Side-chain edits in a nanobody directed at an integrase DNA-binding domain

The target was an integrase DNA-binding domain-containing protein from Enterobacteriaceae, and the sequence used may represent one domain of it: MGPTTKGPKTEGPKMAKIAKKLTDTEIKSTKPADKEINLFDGDGLILRIAPLSKRGKKNWYFRYAVPVTKKRTKVSLGTYPHLTLARARALRDEYLSLLANGIDPDLLPVD

The starting binder was a nanobody (VHH) of 113 residues: QVQLVESGGGLVQPGRSLRLSCAASGYDGIFGDMAWYRQAPGKQRELVASITFGGGTNYADSVKGRFTISRDNGKNTVYLQMNSLKPEDTAVYYCNVPGSDYWGQGTQVTVSS

This is the structural model for those sequences.
């Protein structure tokens, strides 16, 4: 089964992704610790909770493989709760679409 | 560079116990959820147990009352205590961070009379 599907879109069952979907309750109830905490929603969406030393700030990231180099990287999407779980998921889905077309989301113009 | 490494598998007689460990290396943070899956020959991989960052647990019906998942966030390690082992528990056991592509390589558990 491995970490990701390989090659062309000939993947097996949906169970291969084994996703755990976050809830707002889980996010709100997760207290900061002395190290950062990573909460995974699936398909590259991560909520990072900073350590107590950094006031436990909650930031969304999207982790992916750069299309050309295949190097794993991540981009910041925004802060929770200003960027809600639903909006973070929508951005993740948009970026997945870009990656499917060979476009690196990090190369898009910024505002 | 993040690796999950399982240990503690082996060959045991029915009714005996094993304790599996899974440690993360190459990562200096704490994962939210951690889980154990297993795959028997000719079968699909199935969830055995999961544990949240806060310690909430979930178990497959087939292992409830016999298996206990626990974690040590300071060591970024998850454990599976397997008691009253049965031949049906024979499988490769995998550690996973749910919602991620992080999987261990697996540890074999064989329960044979």
């Amino acid at each position: 089964m491995g970490p990701t599907t390989k090659g062309p879109k000939t993947e097996g069952p949906k169970m291969a992704k084994i996703a755990k979907k976050l809830t707002d309750t889980e996010i709100k109830s997760t207290k900061p610790a002395d190290k950062e905490i990573n909460l995974f929603d699936g398909d590259g969406l991560i909520l990072r909770i900073a350590p107590l030393s950094k006031r436990g700030k909650k930031n969304w990231y999207f982790r992916y493989a750069v299309p050309v180099t295949k190097k794993r990287t991540k981009v910041s999407l925004g802060t929770y709760p200003h960027l809600t779980l639903a909006r973070a998921r929508a951005l993740r889905d948009e970026y997945l679409s870009l990656l499917a077309n060979g476009i690196d989301p990090d190369l898009l113009p910024v505002d | 560079q993040v690796q999950l490494v399982e240990s503690g598998g082996g060959l045991v007689q029915p009714g005996r116990s094993l304790r599996l460990s899974c440690a993360a290396s190459g990562y200096d943070g704490i994962f939210g959820d951690m889980a154990w899956y297993r795959q028997a020959p000719g079968k699909q991989r199935e969830l055995v147990a999961s544990i949240t960052f806060g310690g909430g647990t979930n178990y497959a019906d087939s292992v409830k009352g016999r298996f206990t998942i626990s974690r040590d966030n300071g060591k970024n390690t998850v454990y599976l205590q397997m008691n009253s082992l049965k031949p049906e528990d024979t499988a490769v056991y995998y550690c996973n961070v749910p919602g991620s592509d992080y999987w261990g390589q697996g540890t074999q558990v064989t329960v044979s009379s």

Residues were numbered sequentially along each chain, without an antibody numbering scheme. The site on the target comprised a lysine-rich, mostly loop segment from K14 to L22, helical E26, loop residues between T30 and E36, and strand residues I37 to G42, R63 and R72. All structures were computed, and the effects on binding are estimates drawn from them that no experiment has tested.

In the starting model, the binder's CDR1 formed backbone hydrogen bonds with target E36 and N38. Binder F31, V97, S100 and Y102 gathered around target F40, while binder D101 paired with target R63 and R72. Each candidate was made from, and compared with, the best design so far, called the template.

1. Introducing D33->N in CDR1 and D101->E in CDR3 increased the binder's predicted affinity for the target. Binder D33 had formed a salt bridge with target K20 but lay near the like charge of target E26. Neutral N33 gave up the bridge and hydrogen-bonded to E26, plausibly relieving repulsion. Binder E101 retained the bridges to target R63 and R72. The pose shifted, separating binder D28 from target K35 and binder Y102 from target R63. Neither edit could be credited alone, and both entered the template.

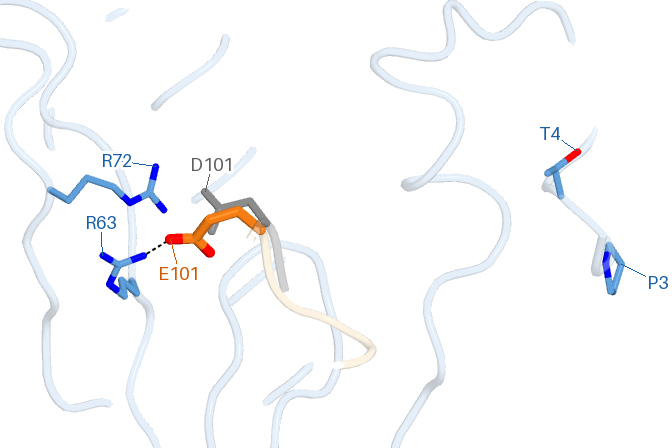
D101->E beside target P3, T4, R63 and R72, with the old side chain in gray, the new one in orange and target residues in blue. These views use one predicted model apiece and draw its polar contacts as dashes; a bond that most other predictions lack is treated as absent in the text.

2. In the CDR1 mutant F31->Y, predicted binding was diminished. Either ring rested against target F40, but with tyrosine the binder moved, gaining a hydrogen bond from its Y27 to target E36 and losing the contact of its R45 with target M15. The added hydroxyl may have suited this nonpolar contact less well.

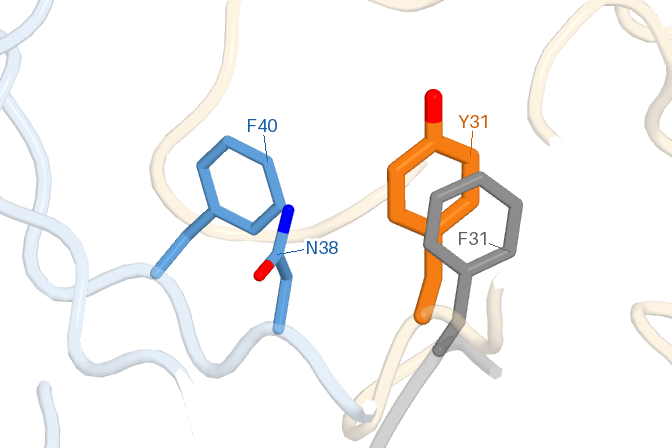
F31->Y with target N38 and F40.

3. Here F31->W in CDR1, together with S100->P in CDR3, sharply lowered predicted binding. Both original residues had lain against target F40, and the candidate could not be placed reliably on the target. A larger ring or a constrained backbone might have disturbed that cluster, but the effects were inseparable.

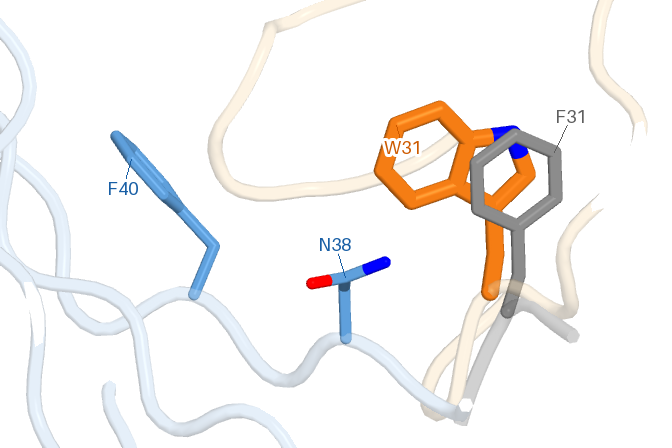
F31->W with target N38 and F40.

4. For F31->Q with S100->G, the prediction in short was much worse binding. Again, modelling yielded no dependable complex. Glutamine removed an aromatic partner of target F40 and glycine removed the serine side chain beside it, so either edit could have undermined the packing there.

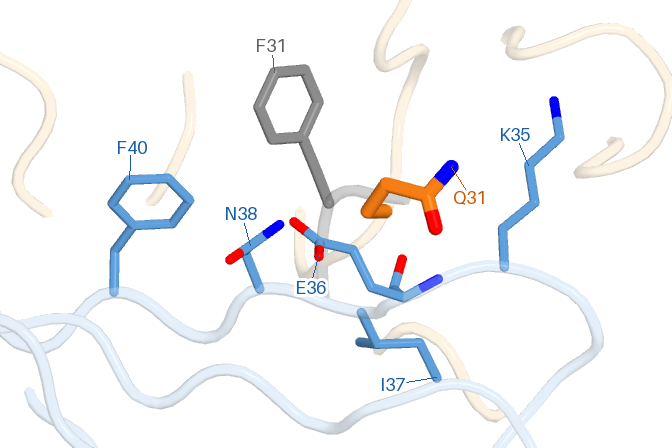
F31->Q, with the variant laid onto the earlier design's pose, beside target K35, E36, I37, N38 and F40.

5. The effect of I30->Y with F31->I, both in CDR1, was that predicted binding became weaker. Binder Y30 kept the isoleucine's contacts with target K35 and I37 and its backbone bonds to target E36 and N38, and it also reached target A33 and hydrogen-bonded to target D34. Binder I31, however, only grazed target N38 and F40. Loss of the aromatic contact may have outweighed the gains, although neither edit was tried alone.

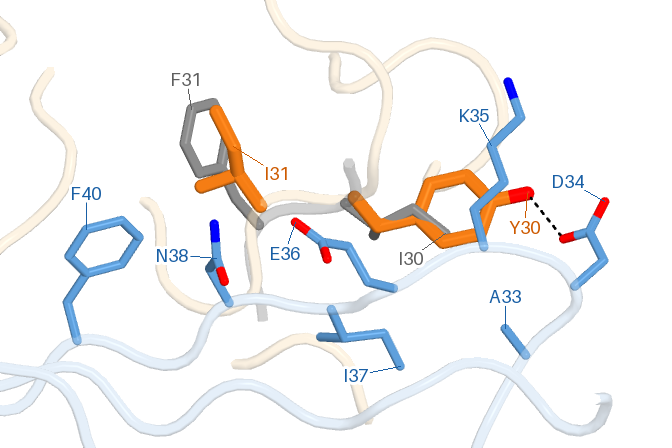
I30->Y and F31->I with target A33 through N38 and F40.

6. Where G29->E and I30->L were made in CDR1, predicted affinity was essentially preserved. Leucine reproduced the isoleucine's packing and backbone bonds, as might be expected of a similar aliphatic residue. Binder E29 lay against target E36, which glycine had scarcely reached, but the like charges may have cancelled any benefit. The template was retained.

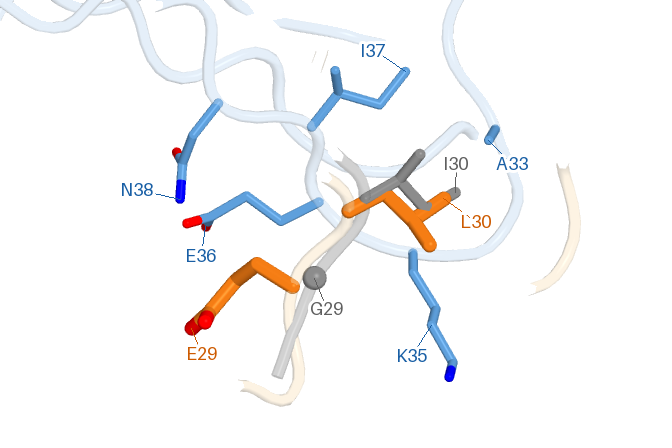
I30->L and G29->E with target A33, K35, E36, I37 and N38.

7. Introducing G32->F into CDR1 greatly decreased predicted affinity. The glycine's backbone hydrogen bond to target N38 disappeared, and phenylalanine made only glancing contact with target N38 and F40. In the altered pose, binder I30 and F31 found new packing, but hydrogen bonds from binder Y27 to target N38 and binder I30 to target E36 were lost. The ring apparently disturbed the loop's pairing without finding a seat of its own.

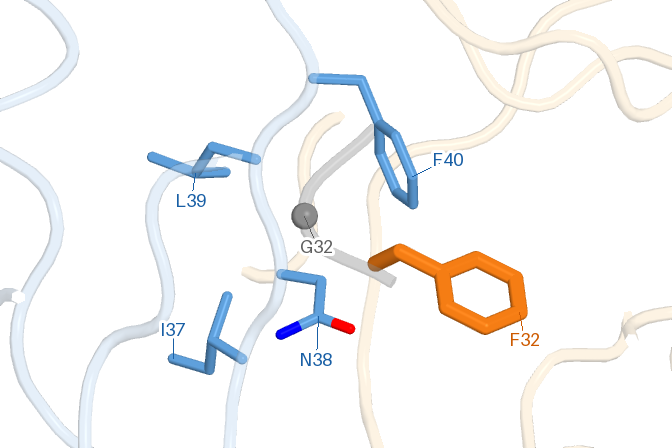
G32->F with target I37, N38, L39 and F40.

8. In the CDR3 mutant G99->I, predicted binding was greatly diminished. Glycine had made a backbone hydrogen bond with target G42, whereas the candidate gave no trustworthy pose from which to read contacts. Isoleucine branches close to the backbone and may have fitted this loop's conformation poorly.

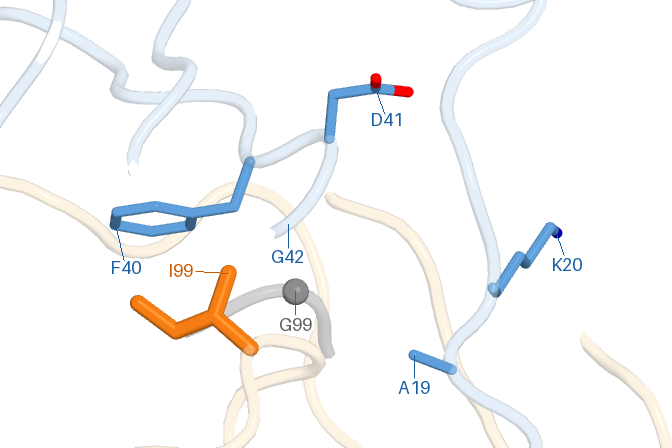
G99->I with target A19, K20, F40, D41 and G42.

9. Here S50->D in CDR2 lowered predicted binding. Serine had made no consistent target contact, while aspartate gained a salt bridge with target K20, and binder R45 parted from target M15. The contacts did not readily explain the decline, though the bridge may not have repaid the cost of stripping water from a charged group.

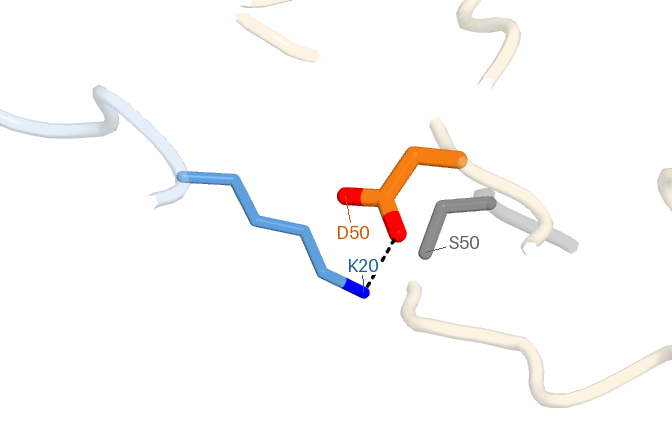
S50->D with target K20.

10. For T52->F in CDR2, the short answer was essentially no change in predicted binding. The ring settled against target E26, which threonine had only brushed, and binder R45 again lost target M15. A nonpolar ring probably gained little from a charged neighbour, and the edit was not kept.

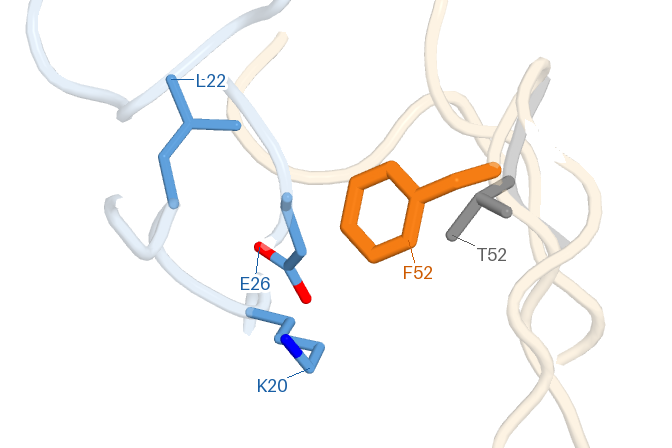
T52->F with target K20, L22 and E26.

11. The expected effect of S50->V in CDR2 was binding that was neither stronger nor weaker. Neither residue engaged the target consistently, which may explain the tolerance, although the pose moved and binder Y37 left target I18. The template stayed as it was.

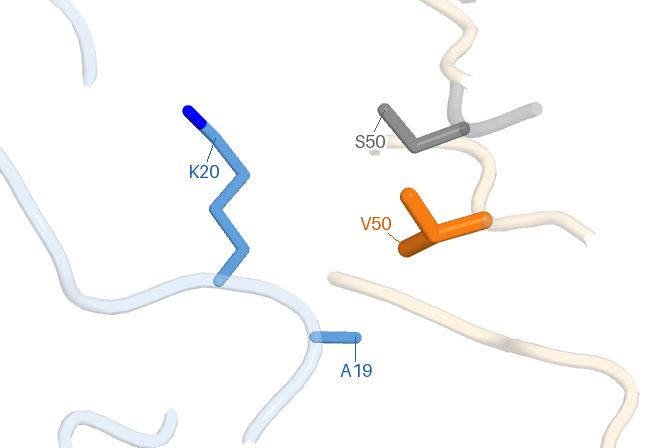
S50->V with target A19 and K20.

12. Where Y102->L was made in CDR3, predicted affinity fell steeply. Tyrosine had rested on target F40, but leucine found no lasting partner. The binder shifted, and its E101 lost the salt bridge to target R63. The aromatic residue thus seemed both to cover F40 and to help position the neighbouring acid.

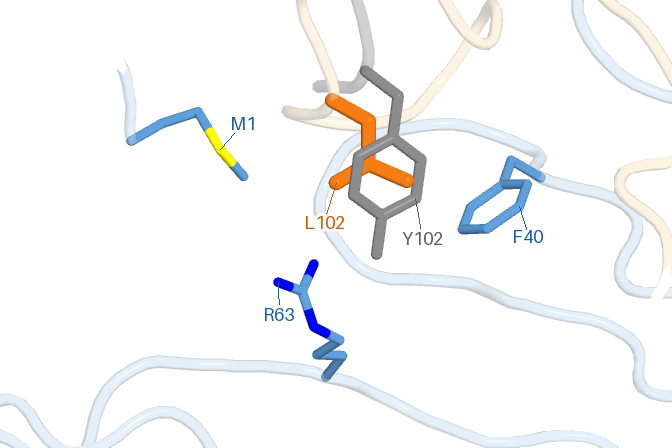
Y102->L with target M1, F40 and R63.

13. Introducing E101->F into CDR3 decreased predicted affinity. Salt bridges with target R63 and R72 gave way to packing against target K9 and R72, in a changed pose where binder Y102 hydrogen-bonded to target R63. These contacts apparently could not replace a negative charge facing the arginines.

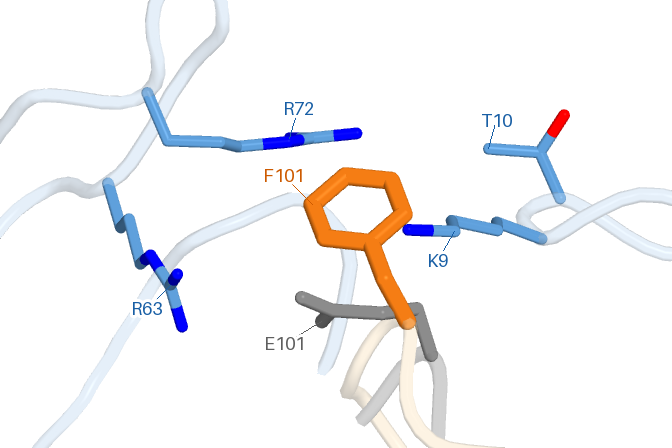
E101->F with target K9, T10, R63 and R72.

14. In the CDR1 mutant Y27->S, modelled binding was diminished. Tyrosine had both lain against target N38 and hydrogen-bonded to it, whereas serine was presumably too short to reach. As the pose moved, binder I30, Y37 and R45 also lost their respective contacts with target I37, I18 and M15.

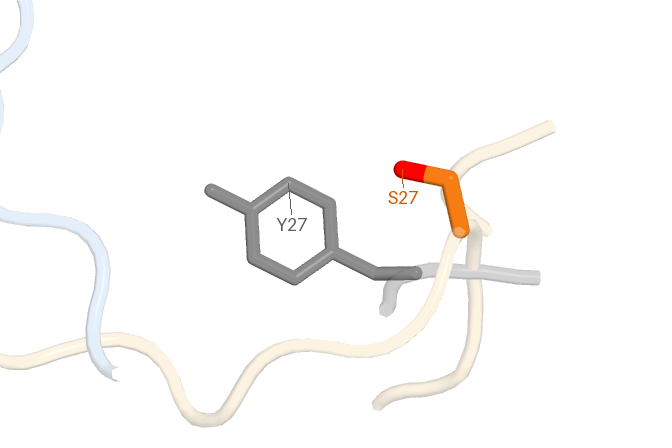
Y27->S, with the old binder laid onto the new pose and no target residue near enough to be drawn.

15. Here P98->G in CDR3 lowered predicted binding. Proline's contact with target K20 was replaced by a marginal approach to target F40, and binder V97 and S100 both came away from F40. This suggested that the rigid proline had held its neighbours in position.

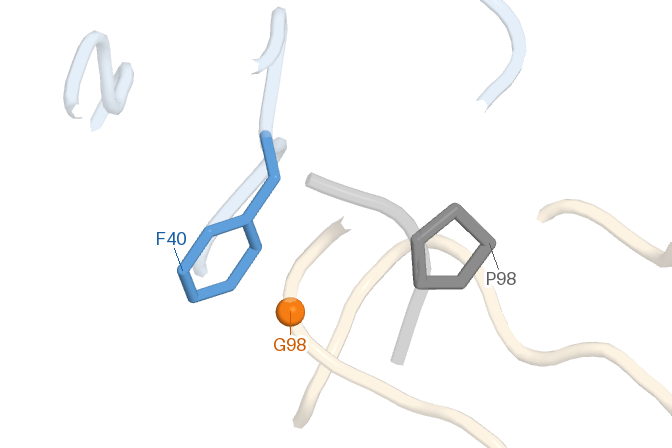
P98->G, with the old binder laid onto the new pose, beside target F40.

16. For Y27->K in CDR1, the prediction in brief was worse binding. Lysine gave up the interactions with target N38 and only skimmed target E36, forming no salt bridge despite the opposite charge. The pose shifted and binder R45 left target M15. Length and charge appeared to be poor substitutes for the tyrosine ring and hydroxyl.

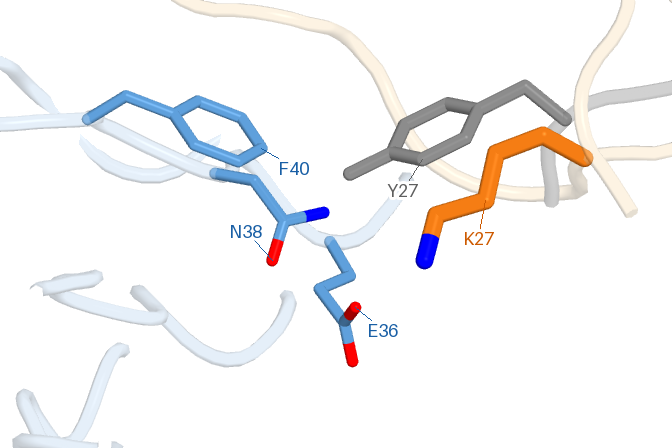
Y27->K with target E36, N38 and F40.

17. The predicted effect of D28->T in CDR1 was to leave binding about as strong as before. In this template, aspartate had only a faint contact with target E36, and threonine had an equally faint one with target K35, consistent with a peripheral position. The binder moved and its Y37 lost target I18, and the edit was not carried forward.

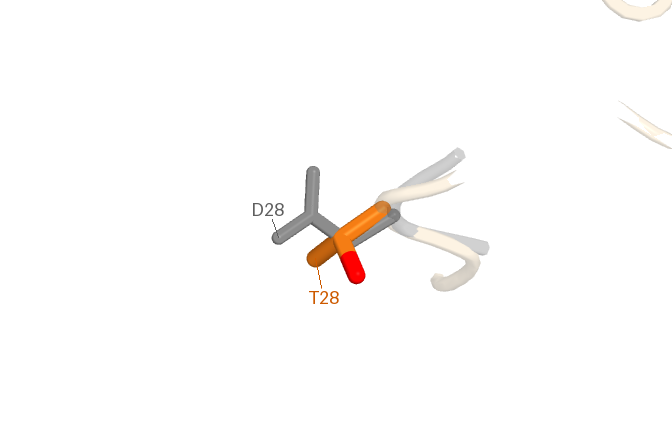
D28->T, with no target residue near enough to be drawn.

18. Where G99->F was made in CDR3, predicted affinity climbed. Glycine had offered only a backbone bond to target G42, whereas phenylalanine lay against target A19, K20, K21, F40, D41 and G42, spanning loop and strand. In the new pose, binder framework residue L47 met target K17 and I18 and formed a backbone hydrogen bond with K17. The contrast with isoleucine suggested that shape mattered, with a flat ring fitting where a β-branched side chain had not. This candidate became the template.

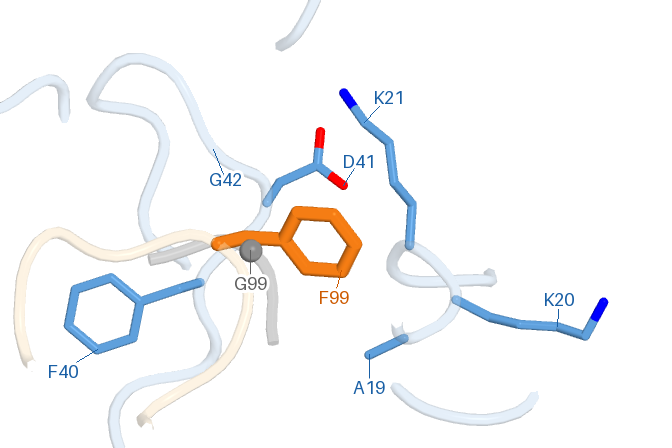
G99->F with target A19, K20, K21, F40, D41 and G42.

19. Introducing G32->Y into CDR1 increased predicted affinity, and the edit was kept. Tyrosine preserved the backbone bond to target N38, nestled among target L22, E26, T30, I37 and L39, and hydrogen-bonded to E26. Binder N33 lost its own bond to E26 and binder F53 left target T30, while binder Y27 gained a hydrogen bond to target E36 and binder D28 a salt bridge to target K35. The hydroxyl may have anchored the ring in a way phenylalanine could not. However, G32->F had been tried in a template lacking F99, so the background could also have contributed.

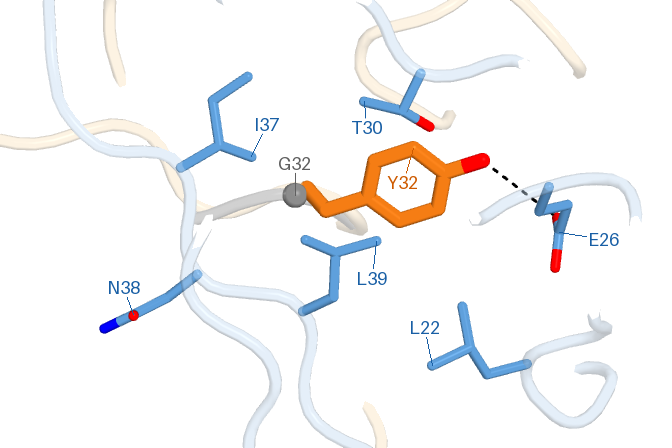
G32->Y with target L22, E26, T30, I37, N38 and L39.

The best design was candidate 19, which carried G32->Y, D33->N, G99->F and D101->E. Its interface was modelled with confidence, and it was predicted to bind far better than the starting nanobody.

Its sequence was: QVQLVESGGGLVQPGRSLRLSCAASGYDGIFYNMAWYRQAPGKQRELVASITFGGGTNYADSVKGRFTISRDNGKNTVYLQMNSLKPEDTAVYYCNVPFSEYWGQGTQVTVSS

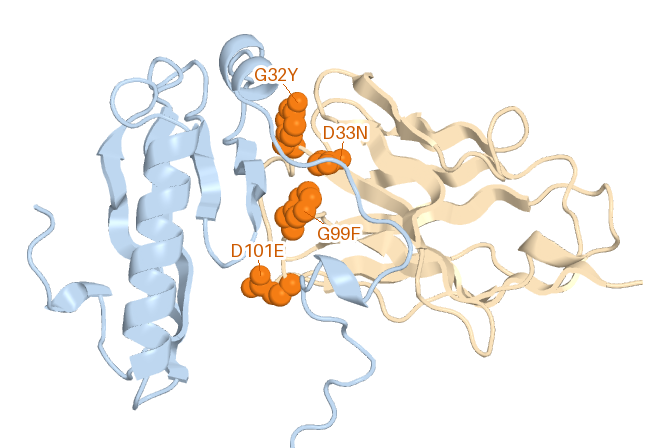
The whole final complex, with the target in pale blue, the binder in pale orange and the side chains that differ from the start as orange spheres.

Taken together, the predictions favored a binder that surrounded target F40 with aromatic side chains, namely F31, F99 and Y102, supported by V97, S100 and a rigid P98. They favored an acid at binder position 101, facing target R63 and R72. In CDR1 they favored backbone pairing with target E36 and N38, with isoleucine or leucine serving at position 30, and tyrosines at 27 and 32 that combined packing with hydrogen bonds to target N38 and E26, respectively. Neutral N33 was supported only jointly with E101. Binder framework residues Y37, Q44, R45 and L47 lined target K14 to A19 in the final model, but were never edited.

The predictions disfavored removing the binder's rings at 27 or 102, its proline at 98 or its charge at 101, and every candidate that replaced F31 fared worse. They also disfavored aspartate at 50, isoleucine at 99 and, in the template where it was tried, phenylalanine at 32. Threonine at 28, valine at 50 and phenylalanine at 52 made little difference. Added bulk was expected to help where it filled space against the target while leaving the backbone hydrogen bonds intact.